Mutational analysis of a nanobody against a DUF3024 protein

The binder covered a surface made of strands, neighbouring loops and the C-terminal tail of a DUF3024 domain-containing protein from Quatrionicoccus australiensis. All structures and binding outcomes were computational predictions, and none was measured by experiment.

The target sequence was: MTLPVLIRHLAQTKIEAYCNQRLPAHLPEQVRIDIEIDGDAVTLVESRPHFQHPERWSRLPVARFCFNPASNTWTLFRPHFGPHETWLPYPAKPERDLEKLISLLDTDQTGAFWG

The starting binder, a 123-residue nanobody, was: QVQLQESGGGLVQAGGSLRLTCALSERNPSINRLGWFRQPPGKEREFVASLFWSDGRTHYTDSVKGRFTISRDNAENTLYLQMNSLKTEDTAVYYCAASFAIFAGGSEAYNYWGQGTQVTVSS

Backbone model:
Amino acid sequence: MTLPVLIRHLAQTKIEAYCNQRLPAHLPEQVRIDIEIDGDAVTLVESRPHFQHPERWSRLPVARFCFNPASNTWTLFRPHFGPHETWLPYPAKPERDLEKLISLLDTDQTGAFWG
Amino acid sequence: QVQLQESGGGLVQAGGSLRLTCALSERNPSINRLGWFRQPPGKEREFVASLFWSDGRTHYTDSVKGRFTISRDNAENTLYLQMNSLKTEDTAVYYCAASFAIFAGGSEAYNYWGQGTQVTVSS
Repeated sequence: MTLPVLIRHLAQTKIEAYCNQRLPAHLPEQVRIDIEIDGDAVTLVESRPHFQHPERWSRLPVARFCFNPASNTWTLFRPHFGPHETWLPYPAKPERDLEKLISLLDTDQTGAFWG
Repeated sequence: QVQLQESGGGLVQAGGSLRLTCALSERNPSINRLGWFRQPPGKEREFVASLFWSDGRTHYTDSVKGRFTISRDNAENTLYLQMNSLKTEDTAVYYCAASFAIFAGGSEAYNYWGQGTQVTVSS
């Protein structure tokens, strides 16, 4: 399912604003911070050369926000490391206001995101 | 190649304090985040605290908030963890770690790790 155009624009704008507040003044040339939109999911990803094998790229998942159009709410997910990129719900209720979930991401009471 | 060395662990009574020190072998401008993790007996290693190099932002796991403070000394290239009001549950091997990652967190995002220092809190 594809996010409605207005919802997609709002999500990208809000998440970009948050990333810009957190970015260092000078981003290294080979580091990318991407907001990927696929279906109803908006994923924040850091890409950089692999630490041990710099000829390869490392894809480092940061956070995922999923929209449920039936309830008009967002859900926050944290990365789960394993053989495949997977996502687990962050323990918070779904929210209509994406900014509330961005605030939870920023606060990161458990260290799941910024630890 | 950055090497990390923890010190300051030991035996302390509940309610007491310890300060852990992590010496970094060199200044590396690519390091964006420093952190403390701990491994309690028989448990998985868990996040304790992190400090972002560029803006000094700090993050703590809930169980240590208000009791532990992460800080650094740029001149000495040293990371600290001040641990106050210690509880028996704080008993663990404590590790310092450094990461190149700007955004991504969690133990998989850390590139360099120390050997660890034992903290034992007795009642």

Numbering is sequential along each chain and follows no antibody scheme. Each candidate was made by mutating the best binder so far, the incumbent, and was compared with it.

Arg57Asn, in CDR2, was expected to leave affinity intact. Arginine had formed a salt bridge with target Asp106 while lying against the like charge of target Arg22, whereas asparagine made no lasting contact. Attraction and repulsion may have roughly cancelled. The starting design remained the incumbent.

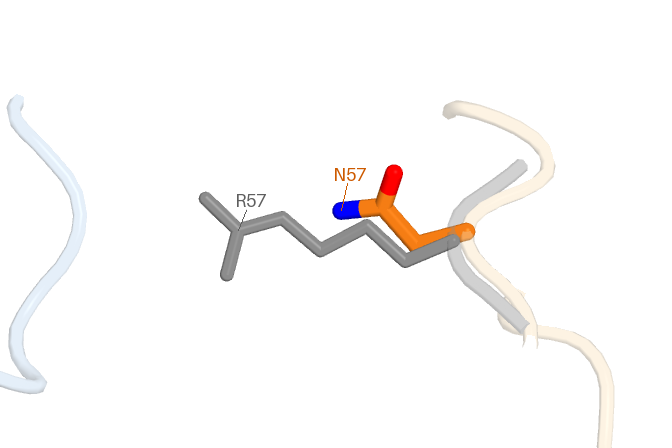
Arg57Asn, with the old binder laid onto the new pose, the old side chain gray and the new orange; target residues, blue in the close-ups, are too distant to appear here. These views use one predicted model apiece and draw its polar contacts as dashes; the text counts only contacts that most of the models share.

Where Asn32Trp/Arg33Leu was made in CDR1, predicted affinity slipped. Tryptophan reached target Pro28, but leucine could not reproduce the arginine's hydrogen bond to the backbone of target Gly115. The pose shifted and CDR2 lost contacts with target Trp114, suggesting a loosened hold on the tail.

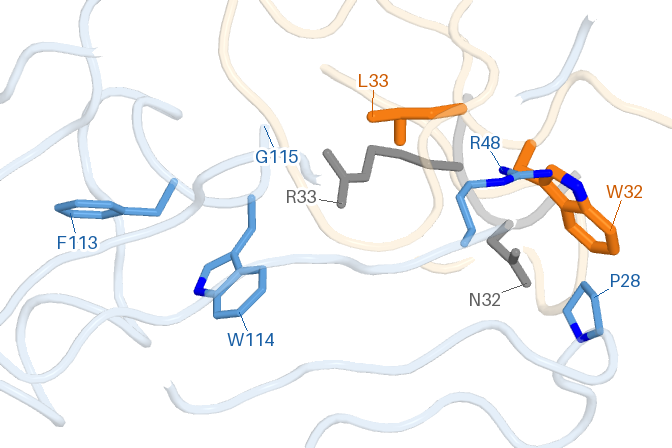
Asn32Trp/Arg33Leu with target Pro28, Arg48, Trp114 and Gly115.

With Glu108Trp/Tyr110Asn, in CDR3, the modelled binder appeared to bind far less tightly. Glutamate had rested against target Phe81, and tyrosine had both covered target Gly115 and hydrogen-bonded to its backbone. The variant could not be placed reliably, although asparagine was plausibly too short to do the tyrosine's work.

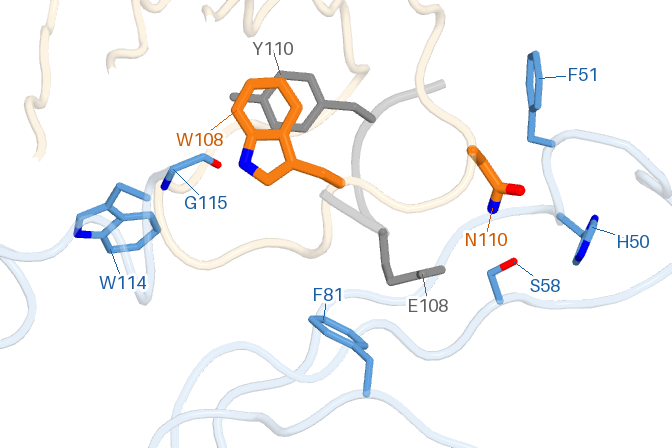
Glu108Trp/Tyr110Asn laid onto the earlier pose, with target Phe81, Trp114 and Gly115.

Asn32Asp/Gly106Gln was a large predicted regression from the incumbent. The asparagine had only grazed target Arg48, while the CDR3 glycine had paired backbone to backbone with target Gly115. No dependable complex emerged, perhaps because that close approach left little room for glutamine.

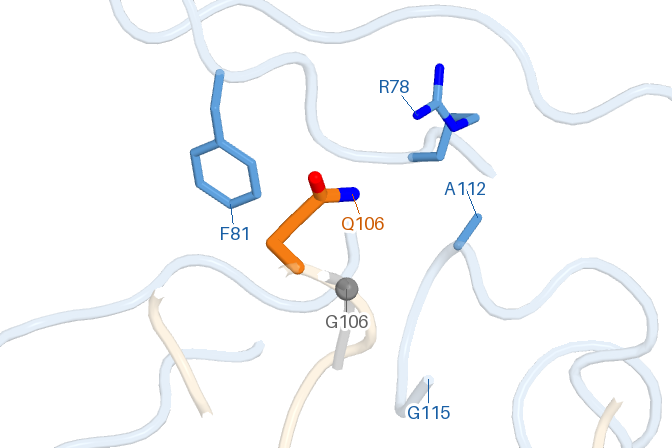
Gly106Gln with target Arg78, Phe81, Ala112 and Gly115.

Gly106Arg/Asn111Gly, in CDR3, was expected to lower affinity. The arginine merely brushed target Pro79 and His80, the backbone pairing with target Gly115 disappeared, and the new glycine gave up most of the asparagine's contact with target Phe51. The binder shifted, and its new contacts apparently failed to compensate.

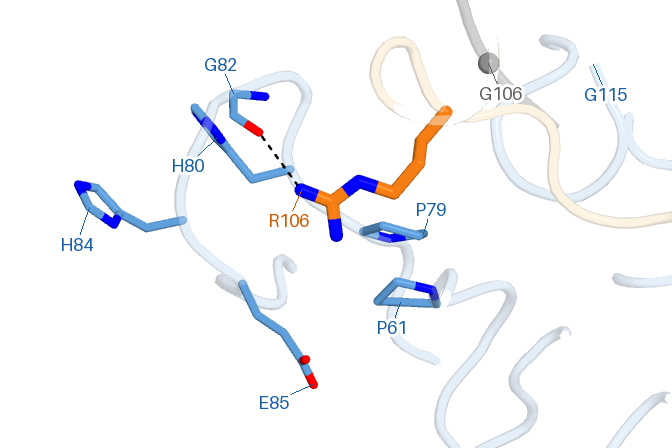
Gly106Arg with target Pro79, His80 and Gly115.

Where Phe100Glu was made in CDR3, predicted affinity climbed. The position kept its backbone hydrogen bond to target Arg48 but lost its packing against target Phe51. Binder His59 meanwhile gained contacts with target Asp108 and Gly115. A polar side chain may have suited the neighbouring arginine better than a ring did, and later models showed a salt bridge between the two. This candidate became the incumbent.

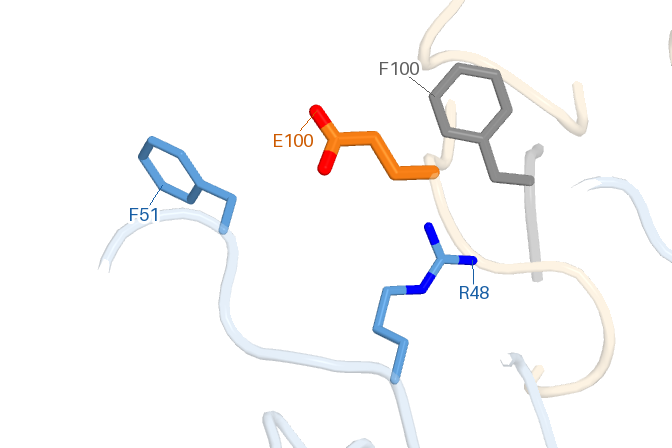
Phe100Glu with target Arg48 and Phe51.

With Ser50Leu, in CDR2, the modelled binder appeared to bind far less tightly. Leucine pressed against target Gly115, which serine had scarcely reached, and binder His59 lost its contacts with target Asp108 and Gly115. The added bulk probably crowded the tail, so that one new contact came at the expense of those around it.

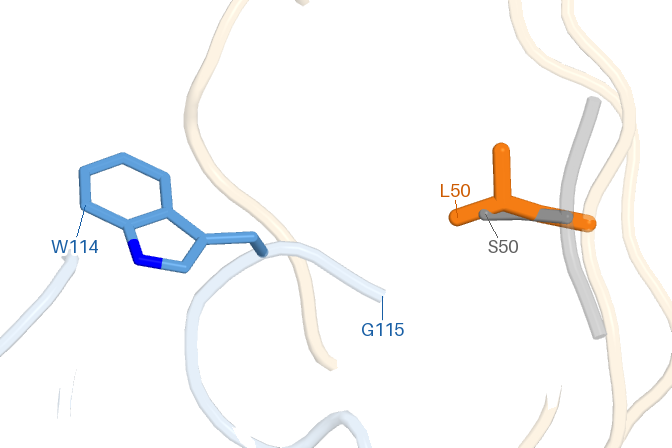
Ser50Leu with target Trp114 and Gly115.

Arg33Tyr/Tyr110Thr was a large predicted regression from the incumbent. The arginine had hydrogen-bonded to the backbone of target Trp114 and Gly115, and the tyrosine to that of Gly115. The binding mode became uncertain, plausibly because both supports for the tail were replaced at once.

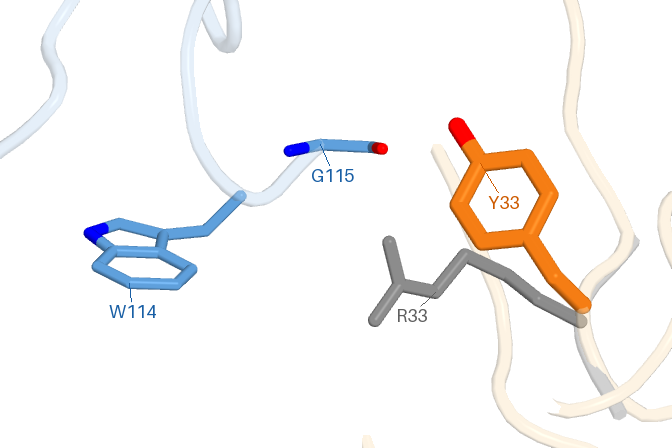
Arg33Tyr laid onto the earlier pose, with target Trp114 and Gly115.

Gly105Leu/Gly106Pro, in CDR3, was expected to lower affinity sharply. These glycines had made backbone hydrogen bonds, the first with target Phe113 and the second with target Gly111 and Gly115. No reliable pose was found. Leucine adds bulk, while proline restricts the backbone and lacks an amide hydrogen, and either could have disrupted the pairing.

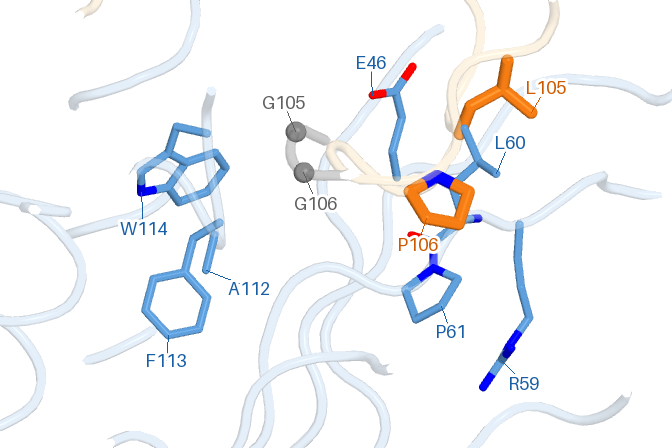
Gly105Leu/Gly106Pro laid onto the earlier pose, with target Ala112, Phe113 and Trp114.

Where Ile102Phe/Glu108Asn was made in CDR3, predicted affinity rose. Like isoleucine, phenylalanine touched target Val31 and kept a backbone hydrogen bond to target Glu46, but it lay against target Arg48 in place of Pro28. Asparagine stayed beside target Phe81 and hydrogen-bonded to the backbone of His80 and Gly82 in that loop, where glutamate had bonded to Phe81 itself. Either the broader ring or the short amide could have helped, even though binder Gly106 lost its backbone bonds. Both mutations passed into the new incumbent.

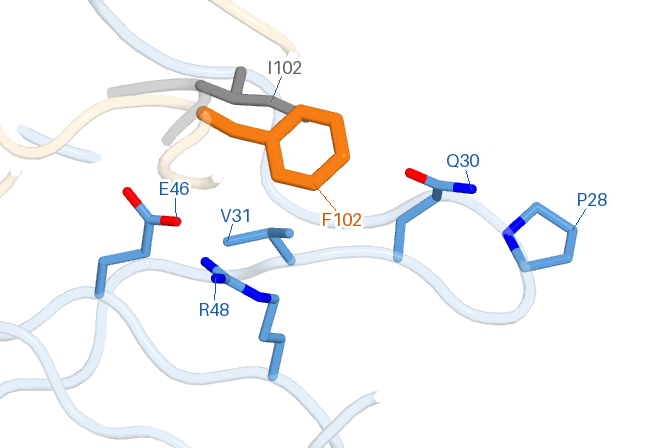
Ile102Phe with target Pro28, Val31, Glu46 and Arg48.

With Gly105Ile/Gly106Ala, the modelled binder appeared to bind far less tightly. Isoleucine touched target Phe81 and the tail from Ala112 to Gly115, and alanine met target Pro79. However, the backbone bond to target Phe113 was lost, as was the salt bridge from binder Glu100 to target Arg48. Extra hydrophobic contact seemed a poor substitute for a closely seated loop.

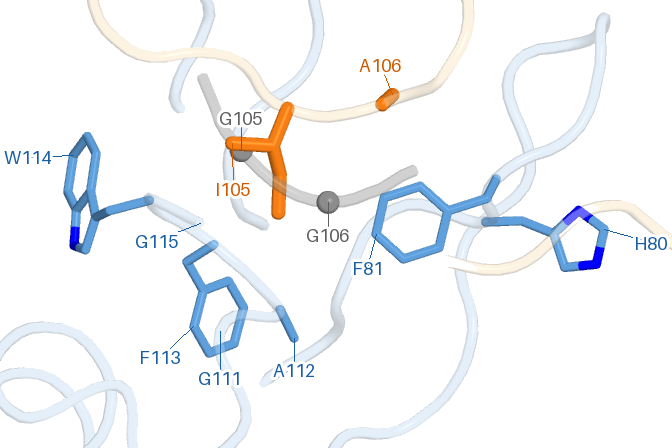
Gly105Ile/Gly106Ala with target Phe81, Ala112, Phe113, Trp114 and Gly115.

Phe103Glu/Gly105Val was a large predicted regression from the incumbent. The CDR3 phenylalanine had nestled among target Leu23, Val31, Ile33 and Trp114. Glutamate formed a salt bridge with target Arg22 but reached less of this hydrophobic pocket, and valine lost the backbone bond to target Phe113. The salt bridge probably could not repay that loss and the cost of placing a charge among nonpolar groups.

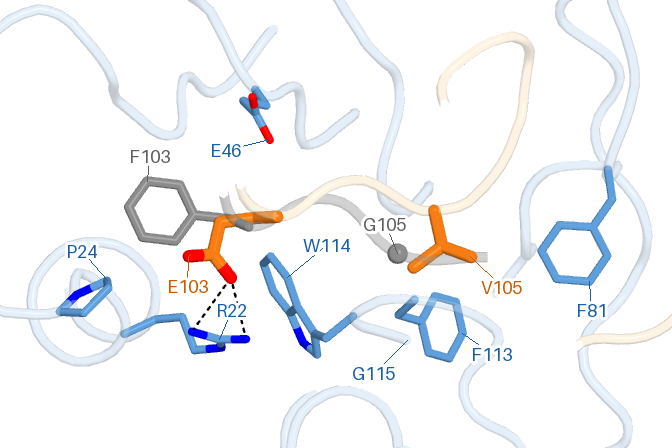
Phe103Glu/Gly105Val with target Arg22, Phe81, Phe113 and Trp114.

Ser30Leu/Phe102Tyr was expected to leave affinity unchanged. In CDR1, leucine met target Phe51 as serine had. Tyrosine retained the contacts with target Val31, Glu46 and Arg48 and added Pro28, suggesting that either ring could serve here. The incumbent stood.

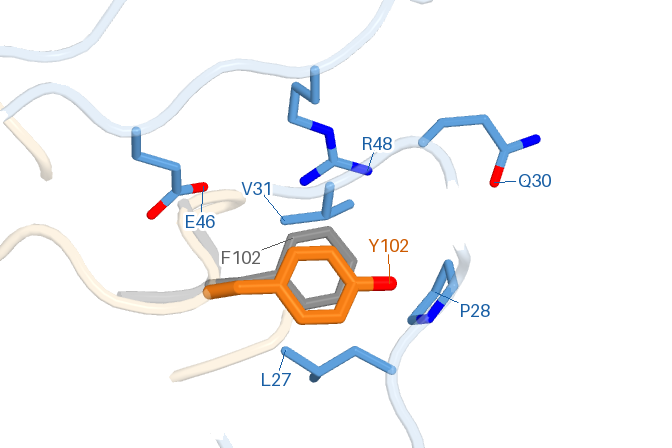
Phe102Tyr with target Pro28, Val31, Glu46 and Arg48.

Where Ala101Pro was made in CDR3, predicted affinity fell steeply. Alanine had made only glancing contact with target Glu46, Arg48 and Leu60, yet the variant had no well-defined placement. Its neighbours in the binder bonded to Arg48 and Glu46 through their backbones, so proline probably distorted a stretch that had to align with the target strand.

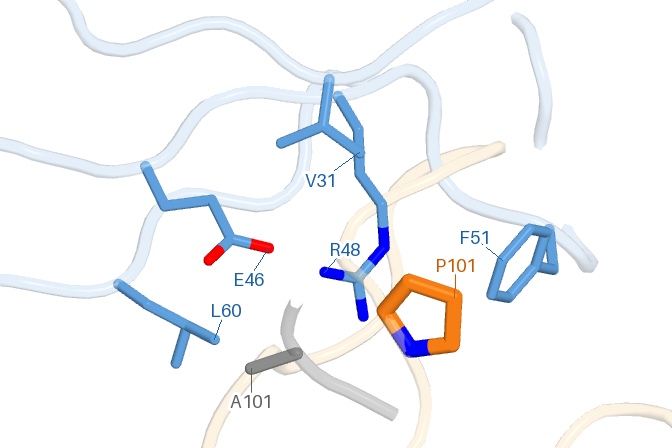
Ala101Pro laid onto the earlier pose, with target Glu46, Arg48 and Leu60.

With Ser30Arg/Ser107Arg, in CDR1 and CDR3, the modelled binder appeared to bind more tightly. Position 30 still lay against target Phe51 and position 107 against target Phe81. Arginine can stack its charged group on an aromatic ring, but the unchanged contacts did not establish the cause. This candidate became the incumbent.

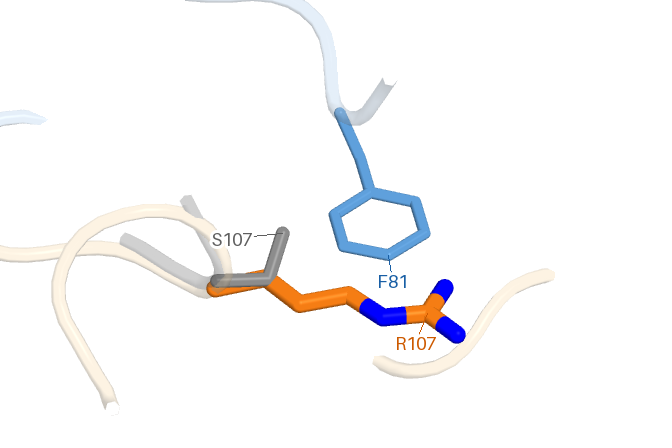
Ser107Arg with target Phe81.

Arg107Ile/Asn108Gln was a predicted regression from the incumbent. Isoleucine kept contact with target Phe81, while glutamine leaned on target Pro79 and Phe81 without the asparagine's hydrogen bonds to His80 and Gly82. The longer amide may have overshot that backbone, though losing the arginine could also have mattered.

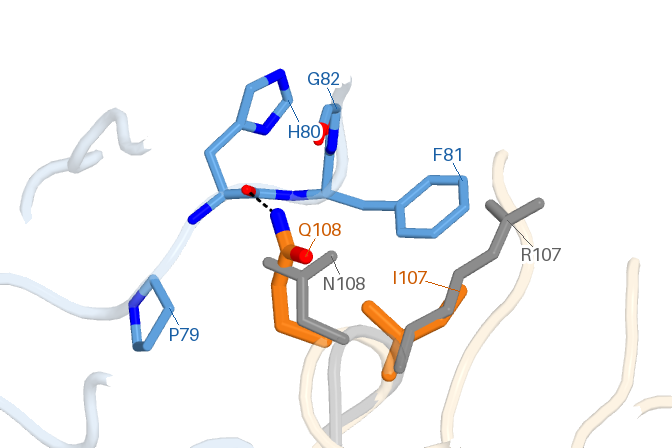
Arg107Ile/Asn108Gln with target Pro79, His80, Phe81 and Gly82.

Ala104Arg/Asn108Gly, in CDR3, was expected to lower affinity greatly. Alanine had sat against target Leu60 with a backbone hydrogen bond to target Glu46. Arginine lost both and lay by target Trp114, near the like charge of target Arg22, while glycine gave up the bonds to target His80 and Gly82. The binder moved, consistent with CDR3 losing its hold in both places.

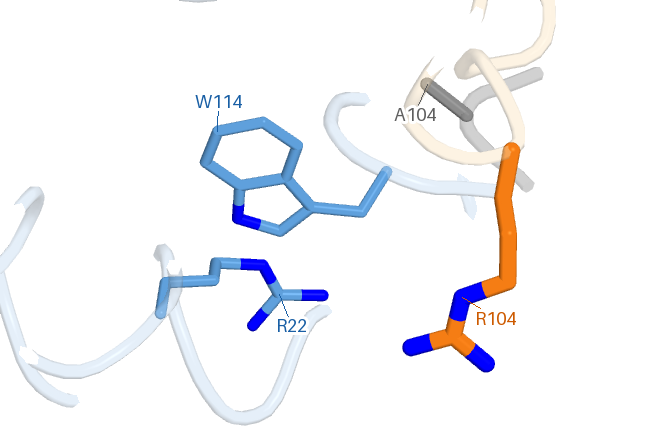
Ala104Arg, with the old binder laid onto the new pose, and target Arg22 and Trp114.

Where Phe103Tyr/Tyr110Pro was made, predicted affinity dropped sharply. The phenylalanine had filled the hydrophobic pocket and the tyrosine had secured target Gly115. The resulting complex was too uncertain to interpret, but a hydroxyl could have been unwelcome in the pocket, and proline could not supply the tyrosine's hydrogen bond.

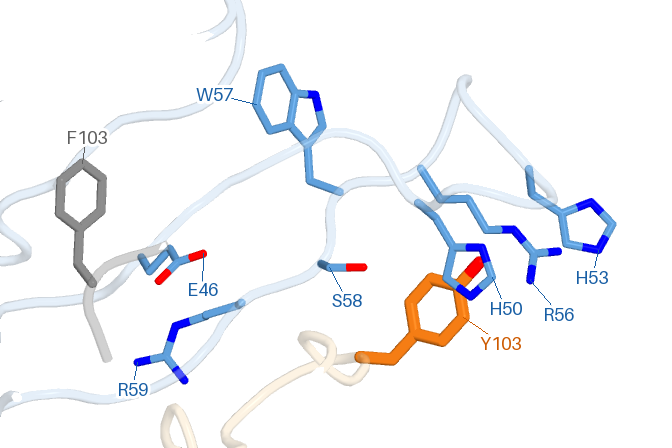
Phe103Tyr laid onto the earlier pose, with target Glu46, His50, Trp57 and Arg59.

With Glu100Thr, the modelled binder appeared to bind just as tightly. Threonine kept the backbone hydrogen bond to target Arg48 without the salt bridge, and binder His59 gained a hydrogen bond to target Asp108. The negative charge therefore seemed dispensable. The incumbent was retained.

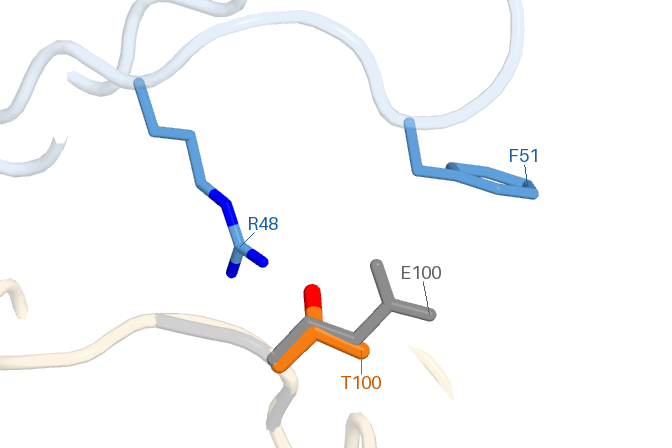
Glu100Thr with target Arg48 and Phe51.

The best design overall carried Ser30Arg/Phe100Glu/Ile102Phe/Ser107Arg/Glu108Asn. It had a confidently modelled interface and was predicted to bind far better than the start.

Its sequence was: QVQLQESGGGLVQAGGSLRLTCALSERNPRINRLGWFRQPPGKEREFVASLFWSDGRTHYTDSVKGRFTISRDNAENTLYLQMNSLKTEDTAVYYCAASEAFFAGGRNAYNYWGQGTQVTVSS

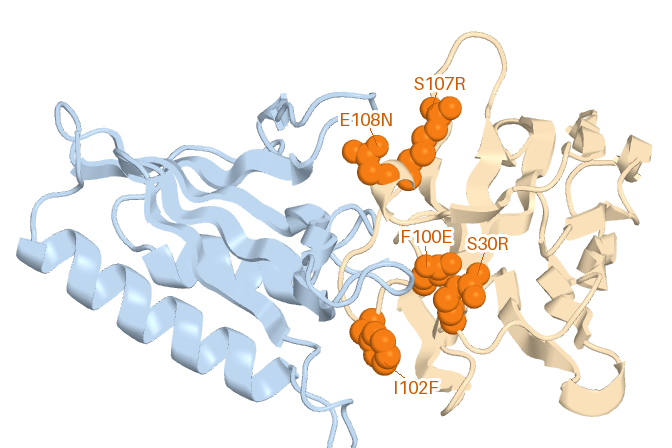
The final complex, with the target pale blue, the binder pale orange and the side chains that differ from the start as orange spheres.

The predictions favored a binder whose CDR3 backbone, from position 100 to 104, bonded to target Glu46 and Arg48, with Phe103 in the pocket formed by target Leu23, Val31, Ile33 and Trp114. In the binder, glutamate or threonine suited position 100, an aromatic ring 102, and alanine 101 and 104. The target's tail was best held by binder Arg33, His59 and Tyr110, with a small residue at 50 and glycines at 105 and 106. Binder Asn108 matched the backbone around target Phe81, and arginines at 30 and 107 were favored as a pair beside target Phe51 and Phe81.

The clearest things to avoid, each shown by a single mutation, were bulk at binder position 50 and proline at 101. Every candidate that replaced binder Arg33, Phe103, Ala104, Gly105, Gly106 or Tyr110 was also predicted to bind worse, although these mutations always came in pairs and their individual costs remained unresolved.